# Substitutions in an antibody against Azospirillum excisionase

The target, excisionase from Azospirillum: MHSQSHPICVTIKDAVKMIGVGNTKFHELLNSGEIEAVKSGRQTLVLTSSLHKYVENLPRRPIKG

The starting antibody Fv, with heavy (HC) and light (LC) chains each numbered sequentially: VH: QVQLVQSGAEVKKPGSSVKVSCKASGGTIRYGHVSWVRQAPGQGLEWMGWINPEFRTTNYAQKFQGRVIITADESSNTAYMELNSLKSEDTAVYYCAKQFLVIVTSFIGKLNDYLEIWGQGTMVTVSS VL: DIVLTQTPLSLPVSLGDQASISCRSSQSLVDSDGDNDLHWYLQKPGQSPKLLIYKASNRESGVPDRFSGSGSGTDFTLKISRVEAEDLGVYFCSQTADPLTITFGAGTKLELK

This is the structural model for those sequences.
């Protein structure tokens, strides 16, 4: 029986690439608390759940009538 | 283990669009990125863009902004690249390639941003 | 924009020769994790590109140990200690240090004299 683990955390570098916002915007999102990170030792790790919450709360593309 | 199989060759007229598919087997496309790279005859490799299917986020090379649309359908485990307003200089082989999100520990992931597995390529010929 | 410059563009060899290919970047390719985000691909005639070396010096699974990558920052080298017939083709370097883009060098064609 195979099980797949989904990561709870990624580094900032990888989070930036996964959601495609660039370094400057990403650090703004961290500083505002819109994206959450934790410390594990000296590492800063981004919670993947907060990436999902951020993306899910972005404005939807309008459907033109 | 993971394999990418692309749709067949296409012949298109200028001004039309093409949509190339890239079906994965042996693993899901959901995690990490699927990139599209093209190669005109006798030329080098040109990255077009990627999609992260998990987040439905895309990034496109500036050259293709406004003409390329990259999508993914997780239920069919297939990524797509659509190129609009075709010109003769769009004649090329189009490749999809996979960048994997791997687990480093039980809770930490790492995105391997190099193109580890490539599809077989799809020749698109644009001629009047 | 990160520009990769490969030299030479054509490298004629005899089988058994040592071959060396250079890739120079317009910007440092060291990422925030300390890795060099420079990768090497081989495209054999009529085939898709295949990953050879990732992160400057790590061989992909199944790549023979006659291939080695080295360098850091802006200057990178791929070496083949003894060229075999299956090594012929076009070698591309590629960067992923830019968070939003991937770019490739122009390629180096390894071919028989």
């Amino acid at each position: 029986m195979h099980s797949q683990s989904h990561p709870i955390c990624v580094t900032i570098k990888d989070a930036v690439k996964m959601i495609g916002v660039g370094n400057t915007k990403f650090h703004e999102l961290l500083n505002s608390g819109e994206i959450e990170a934790v410390k594990s030792g000296r590492q800063t790790l981004v919670l993947t759940s907060s990436l999902h919450k951020y993306v899910e709360n972005l404005p939807r593309r309008p459907i033109k009538g | 283990q993971v394999q990418l199989v692309q749709s067949g060759a296409e012949v298109k007229k200028p001004g039309s669009s093409v949509k190339v598919s890239c079906k994965a087997s042996g693993g899901t496309i959901r995690y990490g990125h699927v990139s599209w790279v093209r190669q005109a005859p006798g030329q080098g490799l040109e990255w077009m863009g990627w999609i992260n299917p998990e987040f439905r986020t895309t990034n496109y090379a500036q050259k293709f902004q406004g003409r390329v649309i990259i999508t993914a359908d997780e239920s069919s485990n297939t990524a797509y690249m659509e190129l609009n307003s075709l010109k003769s200089e769009d004649t090329a082989v189009y490749y999809c390639a996979k960048q994997f999100l791997v687990i480093v520990t039980s809770f930490i992931g790492k995105l391997n941003d190099y193109l580890e597995i490539w599809g077989q390529g799809t020749m698109v010929t644009v001629s009047s | 924009d990160i520009v990769l410059t490969q030299t030479p563009l054509s490298l004629p060899v005899s089988l058994g020769d040592q071959a060396s290919i250079s890739c120079r970047s317009s910007q440092s390719l060291v990422d925030s994790d300390g890795d060099n985000d420079l990768h090497w691909y081989l495209q054999k005639p009529g085939q898709s590109p295949k990953l050879l070396i990732y992160k400057a010096s790590n061989r992909e699974s199944g790549v023979p140990d006659r291939f080695s990558g080295s360098g850091s920052g802006t200057d990178f080298t791929l070496k083949i200690s003894r060229v075999e017939a299956e090594d012929l083709g076009v070698y591309f370097c590629s960067q992923t240090a830019d968070p939003l883009t991937i770019t490739f060098g122009a390629g180096t064609k390894l071919e028989l004299k």

Every structure and binding outcome here comes from prediction, and nothing was measured.

## HC Tyr31→Arg + LC Ser32→Arg + LC Lys55→Arg

What does adding arginine at these positions do? The prediction is essentially unchanged, so the starting design remains the reference, the best so far. HC Arg31 rests on target His6 as the tyrosine did. LC position 32 trades a faint touch on target Lys13 for equally faint ones on Ile12 and His27, and LC position 55 still has no lasting contact.

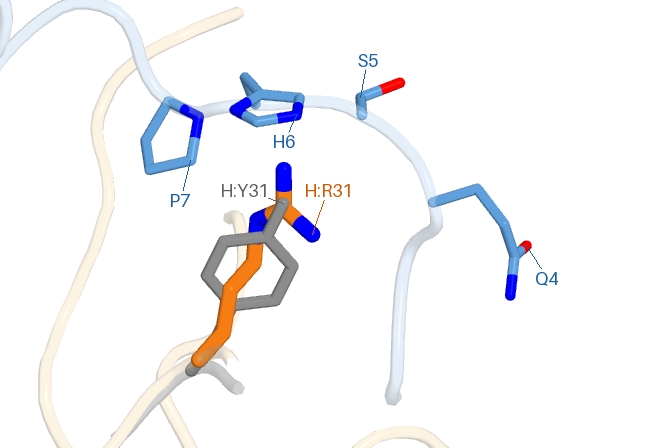
HC Tyr31→Arg near target His6 and Pro7, with the old side chain gray, the new one orange and the target's residues blue. Dashes in these pictures mark polar contacts in a single prediction; the discussion ignores those that don't recur across predictions.

## HC Thr57→Ile + HC Leu111→Trp + LC Asp98→Ser

How does this trio compare? It comes out behind in the prediction and is dropped. HC Ile57 keeps target Ile19 and reaches Val55, but lacks the hydroxyl for threonine's hydrogen bond to the Met18 backbone. HC Trp111 adds target Met18 to leucine's contacts with Asp14 and Lys17, while LC position 98 loses its backbone hydrogen bond to target Lys17. The lost polar contacts may outweigh the added packing.

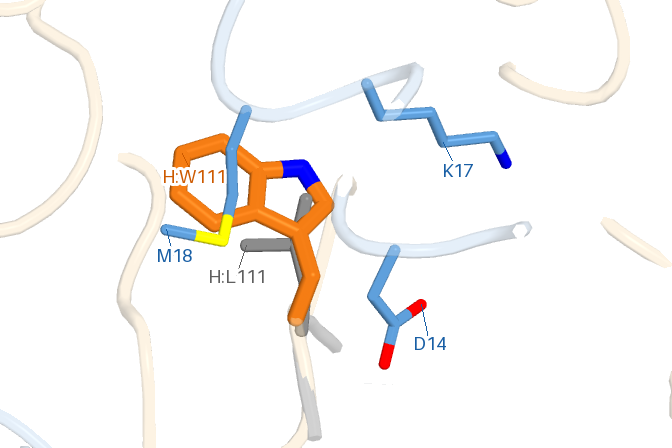
HC Leu111→Trp beside target Asp14, Lys17 and Met18.

## HC Ile108→Val + HC Gly109→Ala

What follows from shifting a little bulk within HC CDR3? The pair outperforms the reference in silico and replaces it. HC Ala109 keeps glycine's backbone hydrogen bond with target Cys9, whereas HC Val108 only brushes the target Leu45 that isoleucine leaned on. Target His6 now meets HC Phe107 instead of HC Tyr31 and Glu54. These contacts do not explain the gain, though alanine may steady the loop against the target's backbone.

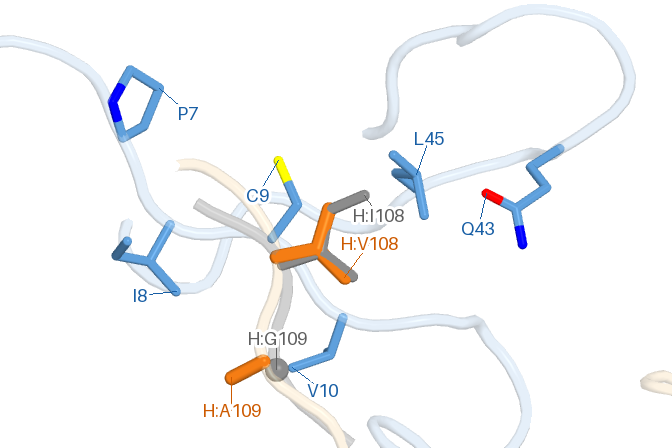
HC Ile108→Val + HC Gly109→Ala near target Ile8, Cys9 and Leu45.

## HC Leu111→Val + LC Leu100→Tyr

What happens when one leucine shrinks and another grows? The combination is predicted to be severely damaging and is discarded. HC Leu111 lay against target Asp14 and Lys17, and LC Leu100 against target Gly20 and Val21. The variant has no reliably modelled binding position, so its contacts cannot tell us which substitution is responsible.

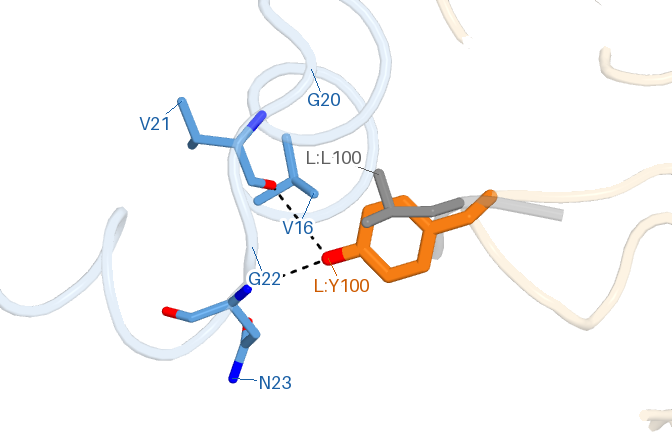
LC Leu100→Tyr with target Val16, Gly20, Val21 and Gly22.

## HC His33→Tyr + HC Phe107→Asn

How do a larger ring in HC CDR1 and a polar residue in HC CDR3 fare? They underperform by a wide margin in silico, and the reference stays. HC His33 touched target Lys17 and hydrogen-bonded to its backbone. HC Phe107 covered target His6 and paired backbones with Cys9. Tyrosine may crowd the first site and asparagine underfill the second, but the modelled complex is too uncertain to say.

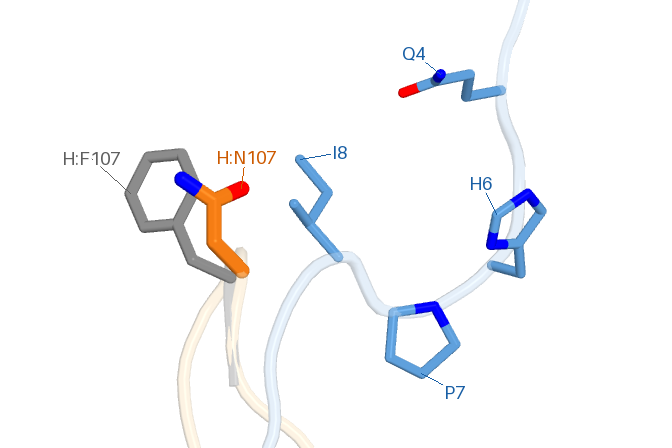
HC Phe107→Asn near target His6, Pro7 and Ile8.

## HC Phe100→Asp + LC Pro99→Asp + LC Leu100→Phe

What comes of changing both CDR3 loops this way? The result is superior by the score and becomes the reference. LC Phe100 extends leucine's contact with target Gly20 and Val21 to Val16 and Gly22, and LC Asp99 settles against target Val16, which proline only grazed. HC position 100 has no persistent contact either way, and the heavy chain loses some hold on target Lys17. Glycines leave backbone exposed for a flat ring to cover, a plausible source of the gain, although this step does not isolate it.

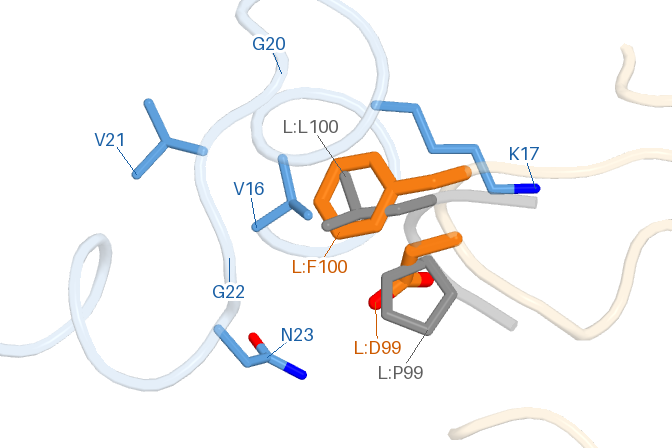
LC Pro99→Asp + LC Leu100→Phe beside target Val16, Gly20, Val21 and Gly22.

## HC Phe55→Met + HC Leu111→Arg

What is the effect of these more flexible side chains? They are predicted to weaken binding greatly and are not kept. HC Met55 meets the same largely hydrophobic target patch as phenylalanine, formed by Met18, Ile19, Leu51 and His52, but may fill it less firmly. HC Arg111 retains the backbone hydrogen bond to target Asp14, yet its packing moves from Asp14 and Lys17 to Met18. Its positive charge may also sit poorly near that lysine.

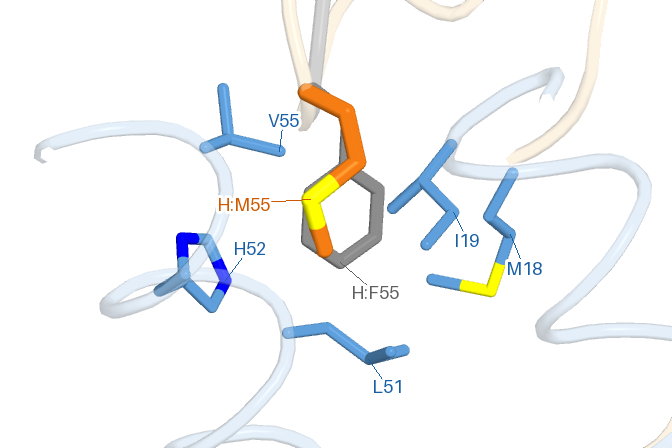
HC Phe55→Met against target Met18, Ile19, Leu51 and His52.

## HC Tyr31→Phe + HC Asn52→Asp + HC Phe55→Tyr

Where does this set leave the design? It falls far behind in the prediction, and the reference stands. HC Phe31 merely skims target His2. HC Tyr55 keeps phenylalanine's partners and adds target Val55, while HC Asp52 stays at the fringe of target Met18. LC Phe100 loses target Val16. The contacts change little for so large a loss, but a hydroxyl and a charge may be costly beside a hydrophobic patch.

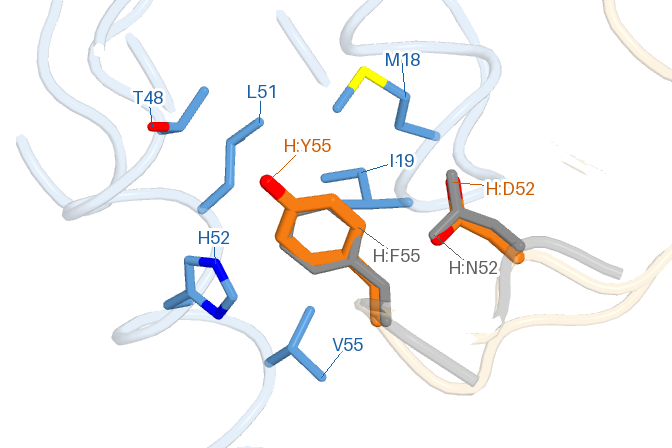
HC Asn52→Asp + HC Phe55→Tyr near target Met18, Ile19, His52 and Val55.

## HC His33→Tyr + HC Ala109→Tyr + LC Asp31→Gln

What if tyrosines go in and an acid comes out? The variant is far inferior by the score and is set aside. No dependable complex emerges, leaving only the old contacts as clues. Neutral glutamine cannot reproduce the salt bridge from LC Asp31 to target Lys13, and the tyrosines might crowd target Lys17 and Cys9. Both variants carrying HC Tyr33 have now lost a clear binding position.

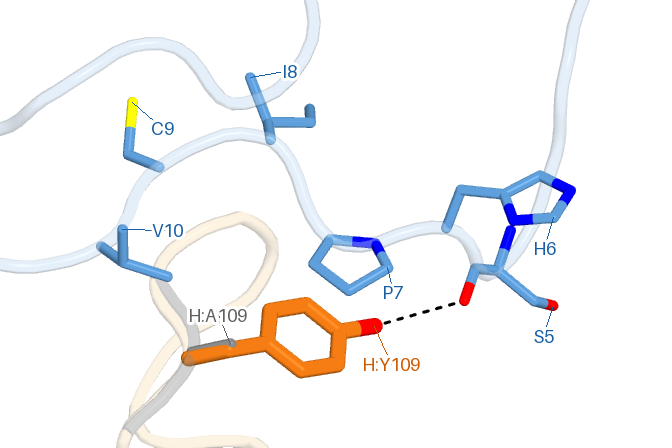
HC Ala109→Tyr with target Pro7, Ile8, Cys9 and Val10.

## HC Leu111→Tyr + LC Asp31→Glu

How does a longer acid do alongside a new ring? The pair underperforms in silico, so the reference is retained. HC Tyr111 reproduces leucine's contacts with target Asp14 and Lys17. LC Glu31 still touches target Lys13 but loses the salt bridge, suggesting that reach matters as well as charge. LC Phe100 also slips off target Val16.

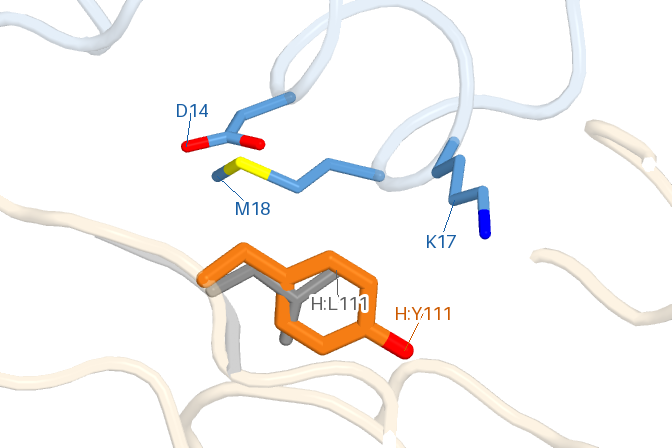
HC Leu111→Tyr beside target Asp14, Lys17 and Met18.

## HC Ala109→Gly + LC Phe100→Tyr

What does trading a methyl in one loop for a hydroxyl in another achieve? It is predicted to be highly damaging and is not carried forward. HC Gly109 still pairs with the target Cys9 backbone. LC Tyr100 gains a hydrogen bond to the target Asn23 backbone but leaves Gly20 and Val21. The salt bridge from HC Asp113 to target Lys13 also disappears, as does the hydrogen bond from LC Thr96 to target Lys17. The new bond may come at the price of a poorer overall fit.

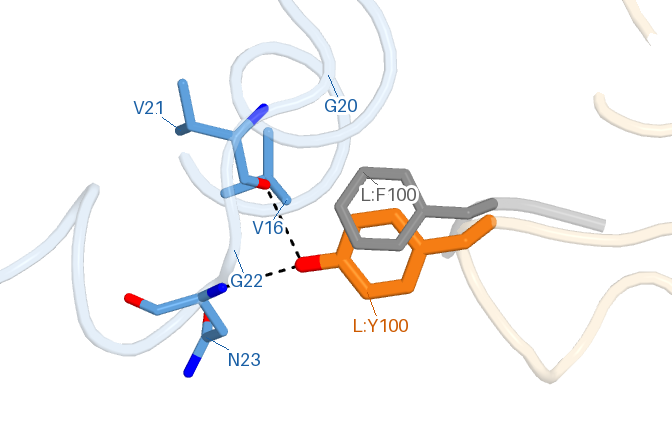
LC Phe100→Tyr near target Val16, Gly22 and Asn23.

## HC Arg30→Glu + HC Ala109→Leu + LC Phe100→Tyr

How does that tyrosine behave with different partners? This design comes out far behind in the prediction and is rejected. HC Glu30 loses arginine's slight touch on target His52. HC Leu109 keeps the backbone bond with target Cys9 and adds packing on Ile8. LC Tyr100, however, holds only target Gly22, giving up Val16, Gly20 and Val21, which may account for part of the loss.

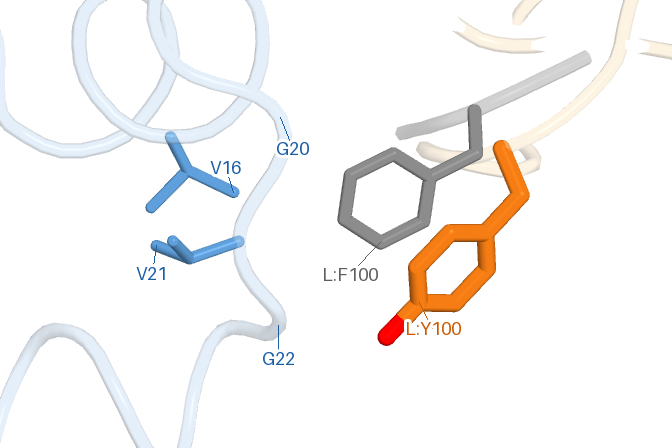
LC Phe100→Tyr with target Val16, Gly20, Val21 and Gly22.

## HC Ile103→Pro + LC Phe100→Tyr

And when the tyrosine accompanies a proline in HC CDR3? The pair is inferior by the score, leaving the reference in place. HC position 103 has no stable contact before or after, while LC Tyr100 retains only target Val16. This points toward the hydroxyl unsettling the ring, though proline could also alter its own loop.

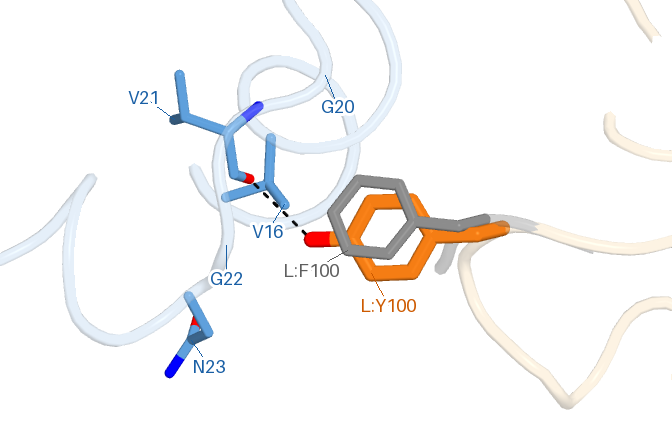
LC Phe100→Tyr near target Val16, Gly20, Val21 and Gly22.

## HC His33→Asn + LC Glu60→Phe

What do a compact amide in HC CDR1 and a ring in LC CDR2 bring? They are predicted to be advantageous and give the new reference. HC Asn33 hydrogen-bonds to the backbone of target Lys17, which histidine was by now only resting against. HC Trp50, Asn52 and Lys110 gain packing on target Lys17, Met18 and Asp14, respectively. In exchange, HC Asp113 loses its salt bridge to target Lys17, and LC Phe100 leaves target Val16 and Gly20. LC position 60 stays clear of the target, so the smaller asparagine letting its neighbors close in is the likelier, though unproven, explanation.

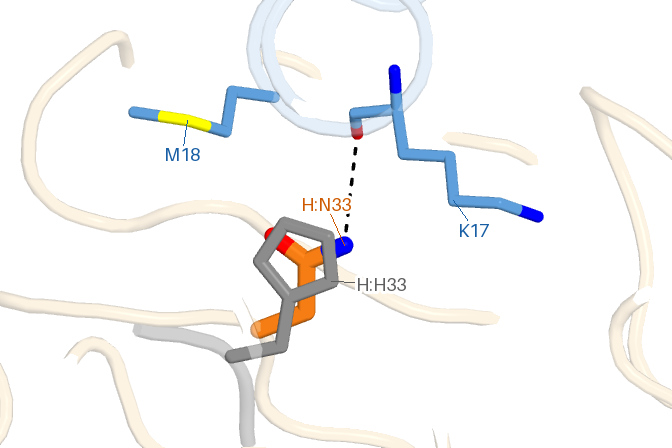
HC His33→Asn beside target Lys17 and Met18.

## HC Glu54→His + LC Phe100→His

How does histidine serve at these sites? It is predicted to weaken binding sharply, and the reference is kept. HC His54 touches target His52 without glutamate's hydrogen bond. LC His100, smaller and more polar than phenylalanine, only glances off target Val21, Gly22 and their neighbors. HC Val108 and Lys110 also lose packing on target Leu45 and Asp14, suggesting a wider loosening.

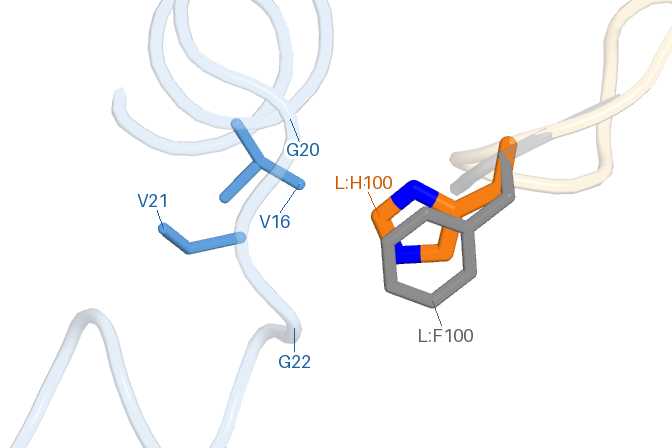
LC Phe100→His near target Val16, Gly20, Val21 and Gly22.

## The resulting design and what the predictions favor

The best design carries HC His33→Asn + HC Phe100→Asp + HC Ile108→Val + HC Gly109→Ala + LC Glu60→Phe + LC Pro99→Asp + LC Leu100→Phe. It far outperforms the start in silico, with a confidently modelled interface.

Its sequence: VH: QVQLVQSGAEVKKPGSSVKVSCKASGGTIRYGNVSWVRQAPGQGLEWMGWINPEFRTTNYAQKFQGRVIITADESSNTAYMELNSLKSEDTAVYYCAKQDLVIVTSFVAKLNDYLEIWGQGTMVTVSS VL: DIVLTQTPLSLPVSLGDQASISCRSSQSLVDSDGDNDLHWYLQKPGQSPKLLIYKASNRFSGVPDRFSGSGSGTDFTLKISRVEAEDLGVYFCSQTADDFTITFGAGTKLELK

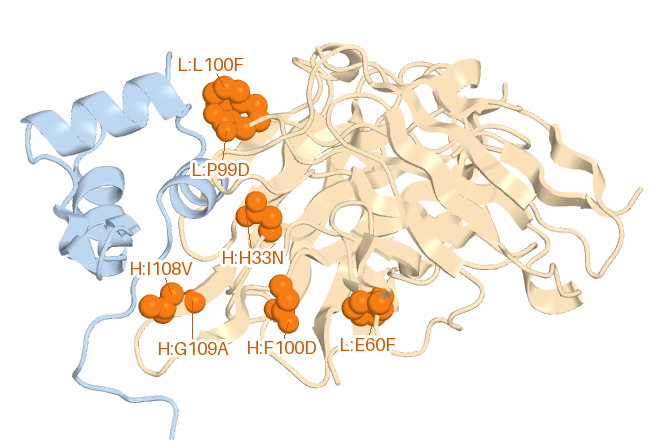
The whole final complex, with the target pale blue, the binder pale orange and side chains that differ from the start as orange spheres.

The predictions favor phenylalanine on two target surfaces: HC Phe55 on Met18, Ile19, Leu51 and His52, and LC Phe100 on Val21 and Gly22. They favor short acids around target Lys13, which forms salt bridges with LC Asp31, LC Asp37 and HC Asp113. Leucine suits HC position 111, against target Asp14 and Lys17.

Compact polar residues suit the target's backbone, with HC Asn33 bonding to Lys17 and HC Thr57 to Met18, while HC Glu54 bonds to target His52. HC Phe107 and the small HC Ala109 pair backbones with target Cys9, and the backbones of LC Thr96 and Asp98 hold target Lys17.

Since substitutions always came in groups, the cautions apply to combinations. The predictions disfavor designs with tyrosine at HC position 33, tyrosine or histidine at LC position 100, or bulk at HC position 109, as well as those replacing HC Phe55, HC Leu111 or LC Asp31.